# Designing a minibinder for an HTH lysR-type domain-containing protein

The target is an HTH lysR-type domain-containing protein from Gammaproteobacteria.

Target sequence: MPRASFDQLTAFVAVAEHGSFSQAARVIGKDRATLHHQVSDLEIDWDVILFERKGRTPVLTEVGATLLTQAKHILYQMQSLELSCDSYSQGDVPEITICHDMSVPCDAIADIDLSLRKQYKSTAIHWLHRSRDEALDMLMAKQADFAVVLNSGKAFPTEGMSFINLGYPKFTFYAHLKSPIAQKPVVTLQDLASHHQYIAENFSTSTLGNQQVMSPNISRISNIDVLMRLLKNYGFALLPHHLVQAHDEKSEFVPLNIDFMANEGRAGYVLLKRGNTLSPVHQKLVTLVTEWFDKQV

Starting binder: SSEEFLRDEKRFEELMKELRELAEEYRKTRDPEVLKKIQEKLKEMREIADKNGGEFSEETFAITFEVYKTISQ

Here is the predicted structure of the unmutated complex.
């Protein structure tokens, strides 16, 4: 059994922070005599002197200053525990893990996270950027709750898994407006083959991943911020429109006008999850992700 | 309707096969009429995809790239 109570620790910290028993008493809603008793009992039970008198003000001793840091940490841990209890009483879980690829921009993640946190303050949301195969592995191993991935056209594992269609984002080849390839009124396959192509690694599939390659000179890039920075200098890439819009504040990237071939195509995205039954916080996250995709595609 | 989707799916598969054949024919002959047929069939595939809420869109995208590379050899 601990020799100190939380009331005693609270009194100690409050007196130290406010510099007087009277002010501390006002802040924590107790009478002054009670605080004196609680600090005195703590000093007796610990066999230390925490405060000494200099006139009318209590002043921390060296021992008091050393112990103050530890006392604050204990009270913080108690508050953290009580916040976790509040989460469970609402029927929530302590954390959710969602894997995603580069198709989900940073602003979308920030907006969804903020919206969820307004209602579910105690739930930590882990946003992990993963390849499709990594996300599937984590989902199967119960290390993630959700995955947002390109629908590759391959069969997904169906045992214990369910899918939500997020729509069909529009894709186009993009280049920087000042690049030589972007200045051509019509771009041919020979033009594409003579320029550098960046491959967004997360868009790789058995079919589209191979078929998008138009140049012998390629780089595979897994991070959209890196890809966009490289694309500013030279080359071209197949990218979804909403992702380019999210990263193109200065309107510097343009779709290429490619001969014969349609300038645009569409590919599907899905949200993968285990089972069909979701807790309220899981369902809210699914709703927010789905609504964001509905607005973009 | 479900029946309309199944008809569109069958037509889509026929177009994929026809496009591969026409792309190879154009590569060998360079006949402008073959190219015109290719363009018409690609347009039909895009229309089927749009009609079906984006279903078949990835496949349409992939075959378009495949045809483009074949005819450009």
């Amino acid at each position: 059994m601990p020799r100190a109570s939380f009331d005693q620790l609270t009194a100690f910290v409050a007196v130290a922070e406010h510099g007087s028993f009277s002010q501390a008493a006002r802040v924590i809603g107790k009478d002054r005599a009670t605080l004196h008793h609680q600090v005195s009992d703590l000093e007796i039970d610990w066999d230390v002197i925490l405060f000494e008198r200099k006139g009318r003000t209590p002043v921390l001793t060296e021992v008091g200053a050393t112990l103050l840091t530890q006392a604050k940490h204990i009270l913080y841990q108690m508050q953290s525990l009580e916040l976790s209890c509040d989460s469970y009483s609402q029927g929530d879980v302590p954390e959710i893990t969602i894997c995603h690829d580069m198709s989900v921009p940073c602003d979308a993640i920030a907006d969804i996270d903020l919206s969820l946190r307004k209602q579910y303050k105690s739930t930590a949301i882990h946003w992990l950027h993963r390849s499709r195969d990594e996300a599937l592995d984590m989902l199967m191993a119960k290390q993630a709750d959700f995955a947002v991935v390109l629908n590759s056209g391959k069969a997904f594992p169906t045992e214990g898994m369910s899918f939500i269609n997020l729509g069909y984002p529009k894709f186009t080849f993009y280049a920087h407006l000042k690049s030589p390839i972007a200045q051509k009124p019509v771009v041919t396959l020979q033009d594409l083959a003579s320029h550098h192509q960046y491959i967004a690694e997360n868009f790789s599939t058995s079919t589209l991943g191979n078929q998008q390659v138009m140049s012998p000179n390629i780089s595979r890039i897994s991070n959209i911020d890196v890809l966009m920075r490289l694309l500013k200098n030279y080359g071209f890439a197949l990218l979804p429109h909403h992702l380019v819009q999210a990263h193109d504040e200065k309107s510097e990237f343009v779709p290429l006008n490619i001969d014969f071939m349609a300038n645009e195509g569409r590919a599907g995205y899905v949200l993968l999850k285990r089972g069909n039954t979701l807790s309220p916080v899981h369902q809210k996250l699914v709703t927010l992700v789905t609504e964001w995709f509905d607005k973009q595609v | 309707s479900s029946e309309e989707f199944l008809r569109d799916e069958k037509r889509f598969e026929e177009l994929m096969k026809e496009l591969r054949e026409l792309a190879e024919e154009y590569r060998k002959t360079r006949d402008p009429e073959v190219l015109k047929k290719i363009q018409e069939k690609l347009k039909e595939m895009r229309e089927i995809a749009d009609k079906n809420g984006g279903e078949f869109s990835e496949e349409t995208f992939a075959i378009t790239f495949e045809v483009y590379k074949t005819i450009s050899q």

All structures and outcomes here are computed rather than measured, so real binding may differ.

## The binder's third helix

Problem: Should we worry about making the binder replacements S57F and Y68W together?

Solution: No, predicted binding improves greatly, and this design becomes the current lead. F57 keeps serine's contact with target R266 and also reaches target Y168, a suitable partner for an aromatic ring. W68 gives up tyrosine's hydrogen bond to the backbone of target L189, keeps one to D259, and adds contacts with T188 and L192. This round alone cannot divide the credit.

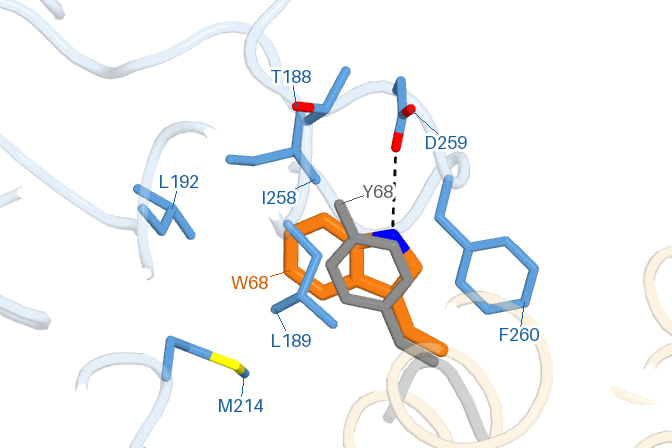
Y68W, with the old side chain gray, the new one orange, and target residues including L189, L192, D259 and F260 blue. Each close-up shows one of several predicted models, with close polar atoms joined by dashes; only those that persist from model to model count as bonds in the text.

Problem: Is F65Q with K69Q an improvement or a regression on the current lead?

Solution: A large predicted regression. In the lead, F65 lies among the target's hydrophobic F173, L208, M214 and L238, while K69 hydrogen-bonds to the backbone of target Q211 and V213. The variant cannot be placed reliably, so its contacts are unknown. Polar glutamine probably suits that oily patch poorly, but either replacement could be responsible.

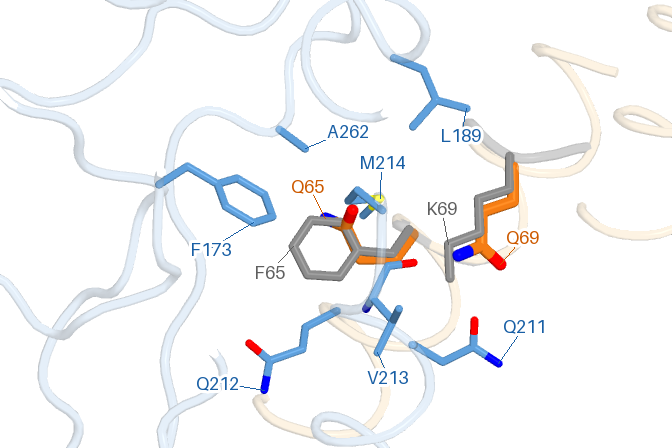
F65Q and K69Q laid onto the earlier pose, near target F173, Q211, V213 and M214.

Problem: What does E58P do to affinity for the target?

Solution: It leaves predicted affinity about the same, and the lead stands. Glutamate touches target S152 and L208, whereas proline touches T207, apparently an even trade in this design.

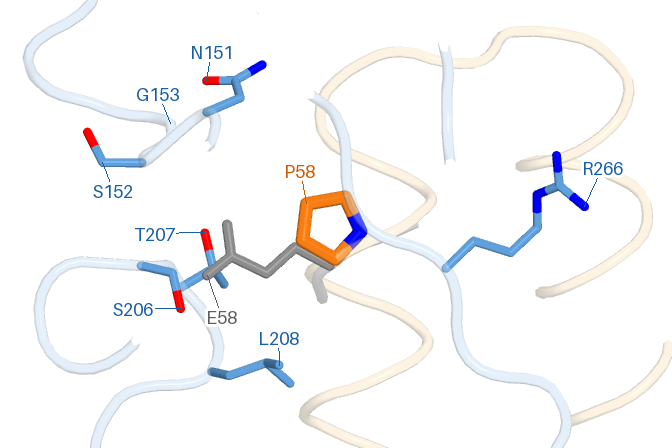
E58P near target S152, T207 and L208.

## Around target L189 and F260

Problem: Is W68V any cause for concern?

Solution: Yes, binding is predicted to worsen sharply. Valine still touches target L189 and F260, but loses T188, L192, M214, I258 and the hydrogen bond to D259. Being hydrophobic seems insufficient here without the reach of a large ring.

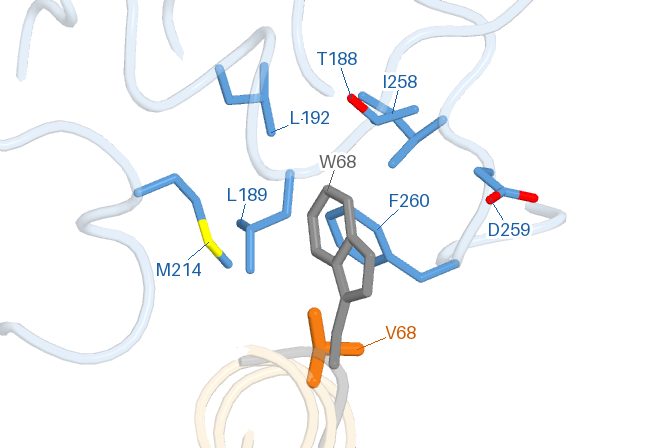
W68V among target L189, L192, I258, D259 and F260.

Problem: Does W68Q with I71M move binding forward or backward?

Solution: Far backward, by prediction. Q68 retains only target L189 and F260, and M71 loses isoleucine's steady contact with F260. Although glutamine can donate hydrogen bonds, it does not keep the one to target D259. Both replacements may contribute.

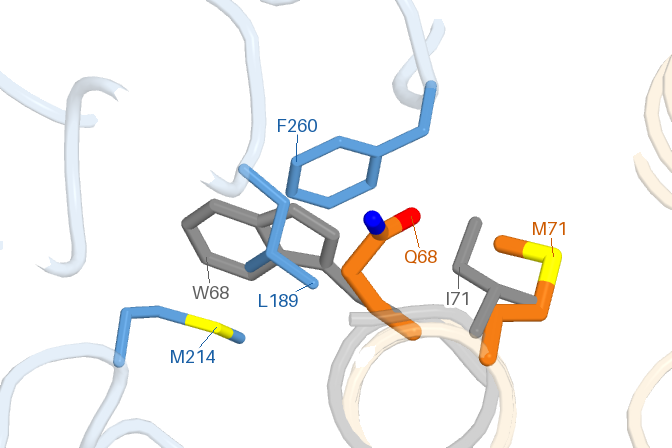
W68Q and I71M near target L189, M214 and F260, with the old binder laid onto the new pose.

Problem: How does affinity respond to F57E together with W68V?

Solution: It is expected to fall steeply. E57 forms a salt bridge with target R266 but loses Y168, V68 touches only target F260, and the binder shifts position. W68V is already very costly alone, so we cannot judge F57E, beyond seeing that its salt bridge does not rescue the design.

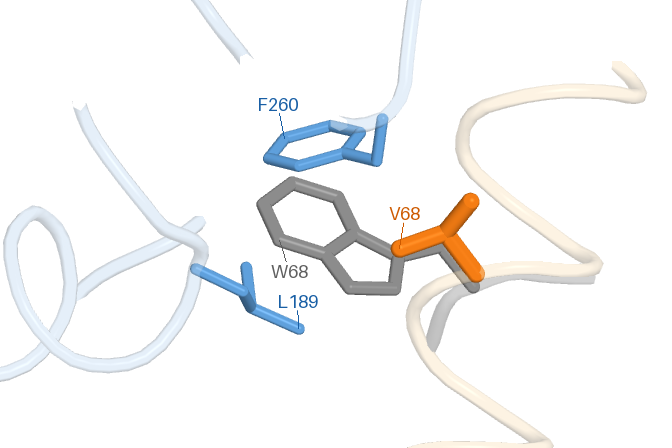
W68V beside target L189 and F260, with the old binder laid onto the new pose.

Problem: Should we worry about K69T?

Solution: Yes, modelled binding is much weaker. Threonine keeps the contact with target L189 but loses M214 and the hydrogen bonds to the backbone of Q211 and V213. Lysine carries its amino group on a long arm, and threonine's hydroxyl probably cannot reach as far.

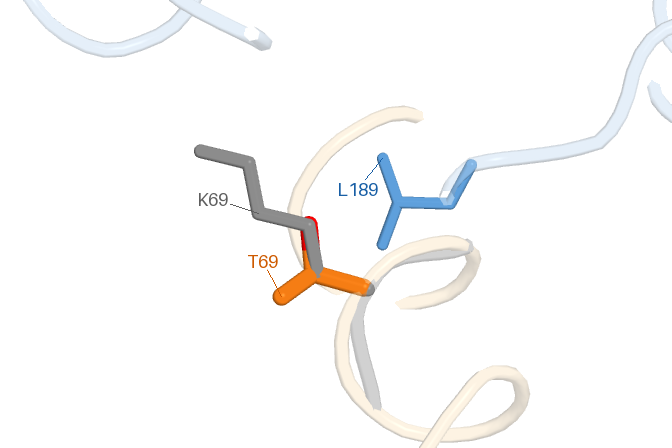
K69T beside target L189, with the old binder laid onto the new pose.

Problem: Is W68Y an improvement or a regression?

Solution: Neither; it is predicted to perform on par, and the lead keeps W68. Tyrosine loses target T188 and L192, but holds the hydrogen bond to D259 and regains one to the L189 backbone. Either large aromatic with a hydrogen-bond donor seems to serve. This variant differs from the start only by S57F, which points to F57 as the main source of the first round's gain.

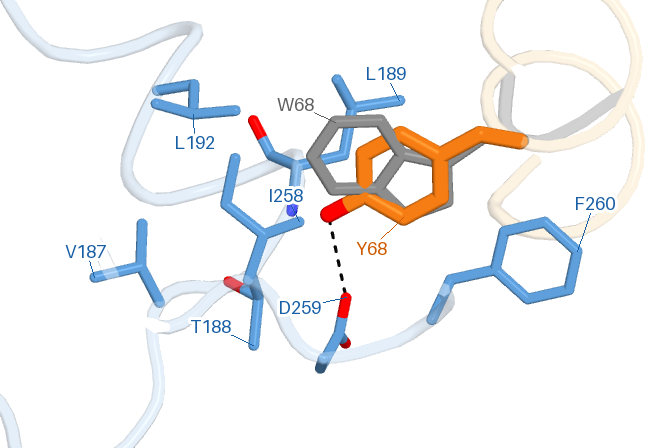
W68Y among target L189, L192, I258, D259 and F260.

Problem: What does V67W do to affinity?

Solution: It greatly reduces predicted affinity. Valine rests against target F260, while tryptophan finds no lasting partner on the target. The ring that suits the neighbouring binder position is probably too bulky to fit this one.

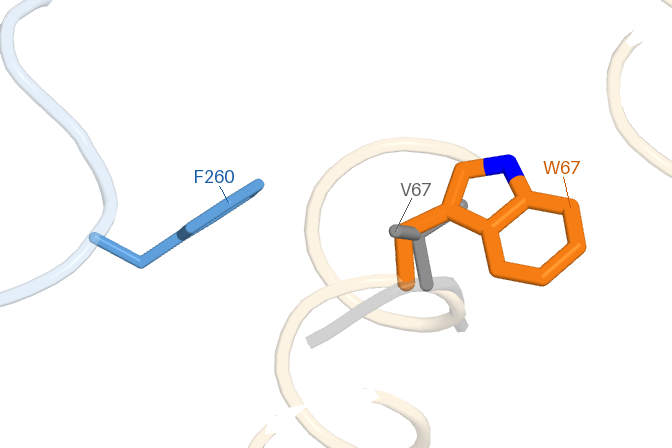
V67W beside target F260.

Problem: Need we be uneasy about K69I?

Solution: Yes, binding is predicted to suffer badly. Isoleucine touches target M214 but loses L189 and the backbone hydrogen bonds to Q211 and V213. Threonine and isoleucine preserve different packing contacts, yet both lose those bonds, suggesting that lysine's tip is what matters.

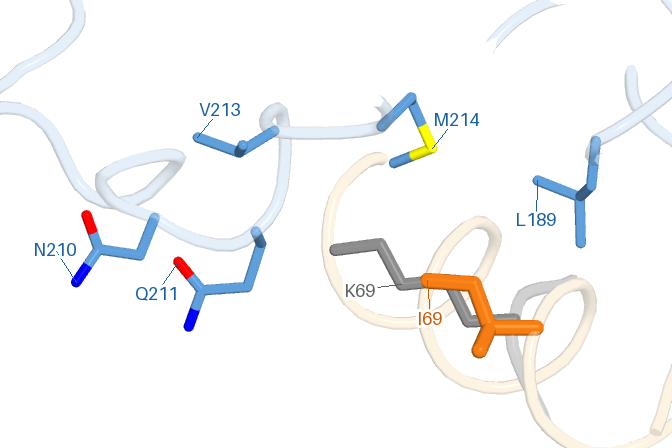
K69I near target L189, Q211, V213 and M214.

## Around target M261 and R266, and along the third helix

Problem: Does Q39K fare better or worse than the current lead?

Solution: Better, by prediction, and it joins S57F and Y68W in the new lead. This position on the binder's second helix touches target M261 as either glutamine or lysine, so its contacts do not explain the gain.

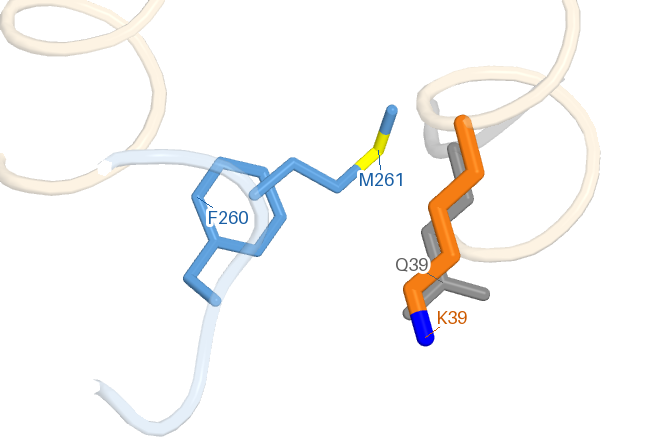
Q39K beside target F260 and M261.

Problem: What happens to affinity when E58P and W68Y are combined?

Solution: Computed affinity drops. In this lead E58 touches target S152 and A267, whereas proline only grazes T207, L208 and R266. Y68 gains a hydrogen bond to the backbone of target L189, but loses the one to D259 and contacts with L192, M214, F260 and A262. Each replacement is neutral in the previous lead, so either their pairing or the presence of K39 may matter.

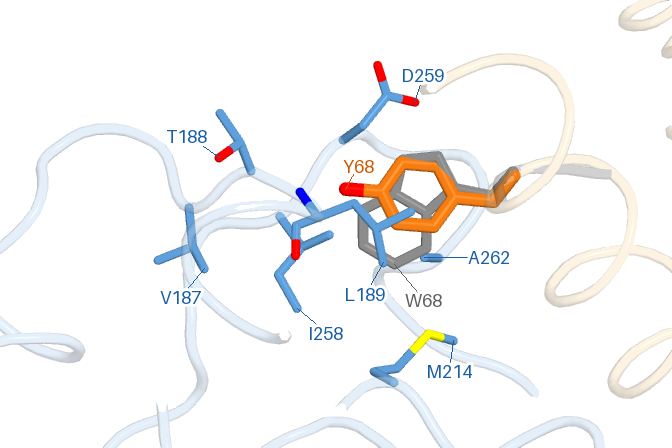
W68Y near target L189, I258 and D259, with the old binder laid onto the new pose.

Problem: Should W68L with I71W worry us?

Solution: Yes, expected binding is far poorer. L68 touches target L189, F260 and M261, but loses L192, M214, I258, A262 and the D259 hydrogen bond. W71 reaches only target F260, just as isoleucine does. A tryptophan one helical turn away apparently cannot stand in for the ring at position 68.

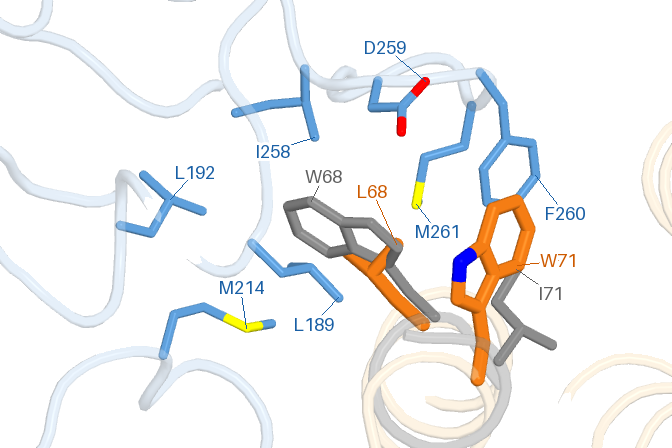
W68L and I71W among target L189, D259, F260 and M261.

Problem: Is R46H with F61A a gain or a loss?

Solution: Neither; the prediction is about level, and the lead is unchanged. On the second helix, H46 loses arginine's packing and backbone hydrogen bond with target M261 and merely brushes E264. A61 keeps target F171 but loses L208, L238, G265 and R266. The contacts do not explain why so much can go at so little cost, and neither replacement is tested alone.

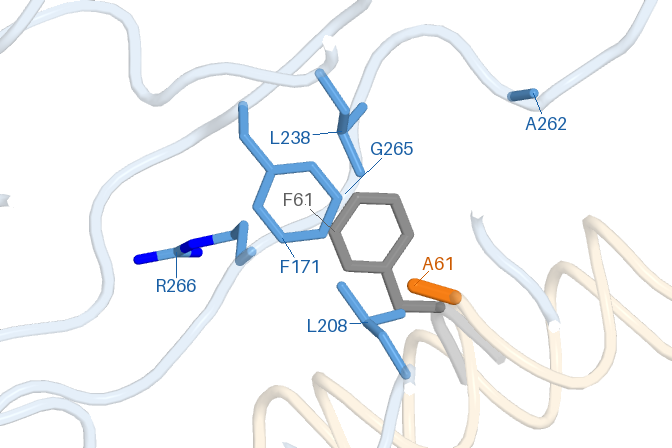
F61A near target F171, L208, L238 and R266.

Problem: What does E58P alone do to affinity, now that the lead carries K39?

Solution: It lowers predicted affinity. Proline gives up target S152 and A267 for glancing contacts with N151, L208 and R266, and binder K39 and R46 both lose touch with target M261. Since E58P is neutral in the earlier lead, it may disturb an arrangement particular to this one. It could also account for the decline when paired with W68Y.

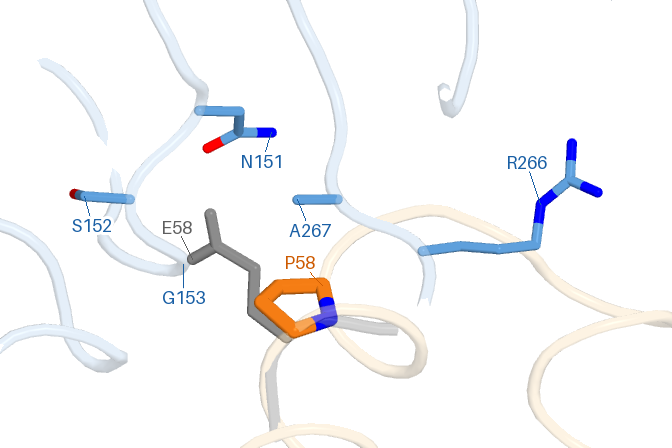
E58P near target N151, S152, R266 and A267.

Problem: Is there reason to worry about D50E?

Solution: No, it seems to leave modelled binding alone, and it is not carried forward. Aspartate, on the second helix, has no consistent contact with the target, while the longer glutamate forms a salt bridge with target R266. The cost of ordering a flexible side chain and displacing water may cancel the attraction.

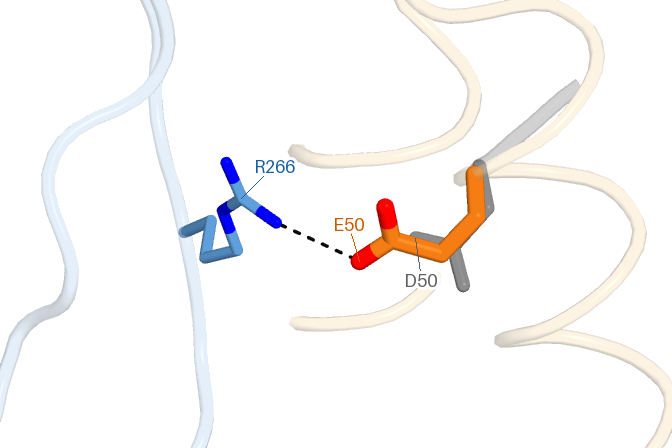
D50E beside target R266.

## The interface as a whole

The best design carries Q39K, S57F and Y68W, and is predicted to bind far better than the start.

Final binder: SSEEFLRDEKRFEELMKELRELAEEYRKTRDPEVLKKIKEKLKEMREIADKNGGEFFEETFAITFEVWKTISQ

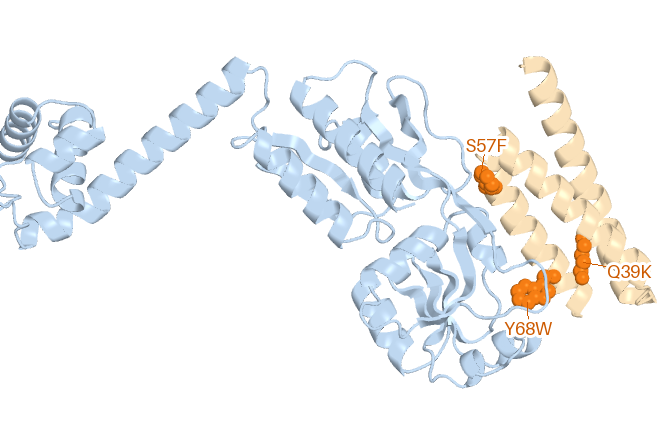
The final complex, with the target pale blue, the binder pale orange, and the side chains from Q39K, S57F and Y68W as orange spheres.

So what does this target want? The predictions favor an interface carried by the binder's third helix. Position 68 needs a large aromatic that can donate a hydrogen bond, tryptophan or tyrosine, near target L189, D259 and F260. Position 69 favors lysine, which reaches the backbone of target Q211 and V213. Phenylalanine suits position 57, against target Y168 and R266, and compact valine suits position 67. Binder F65 is worth keeping in its hydrophobic patch, though it is only tested in a pair. On the second helix, lysine is favored at position 39, for reasons that remain unclear.

The predictions argue against smaller, non-aromatic side chains at binder position 68, short branched ones at 69, tryptophan at 67, and proline at 58 once K39 is present. They show no clear reward for adding a salt bridge to target R266.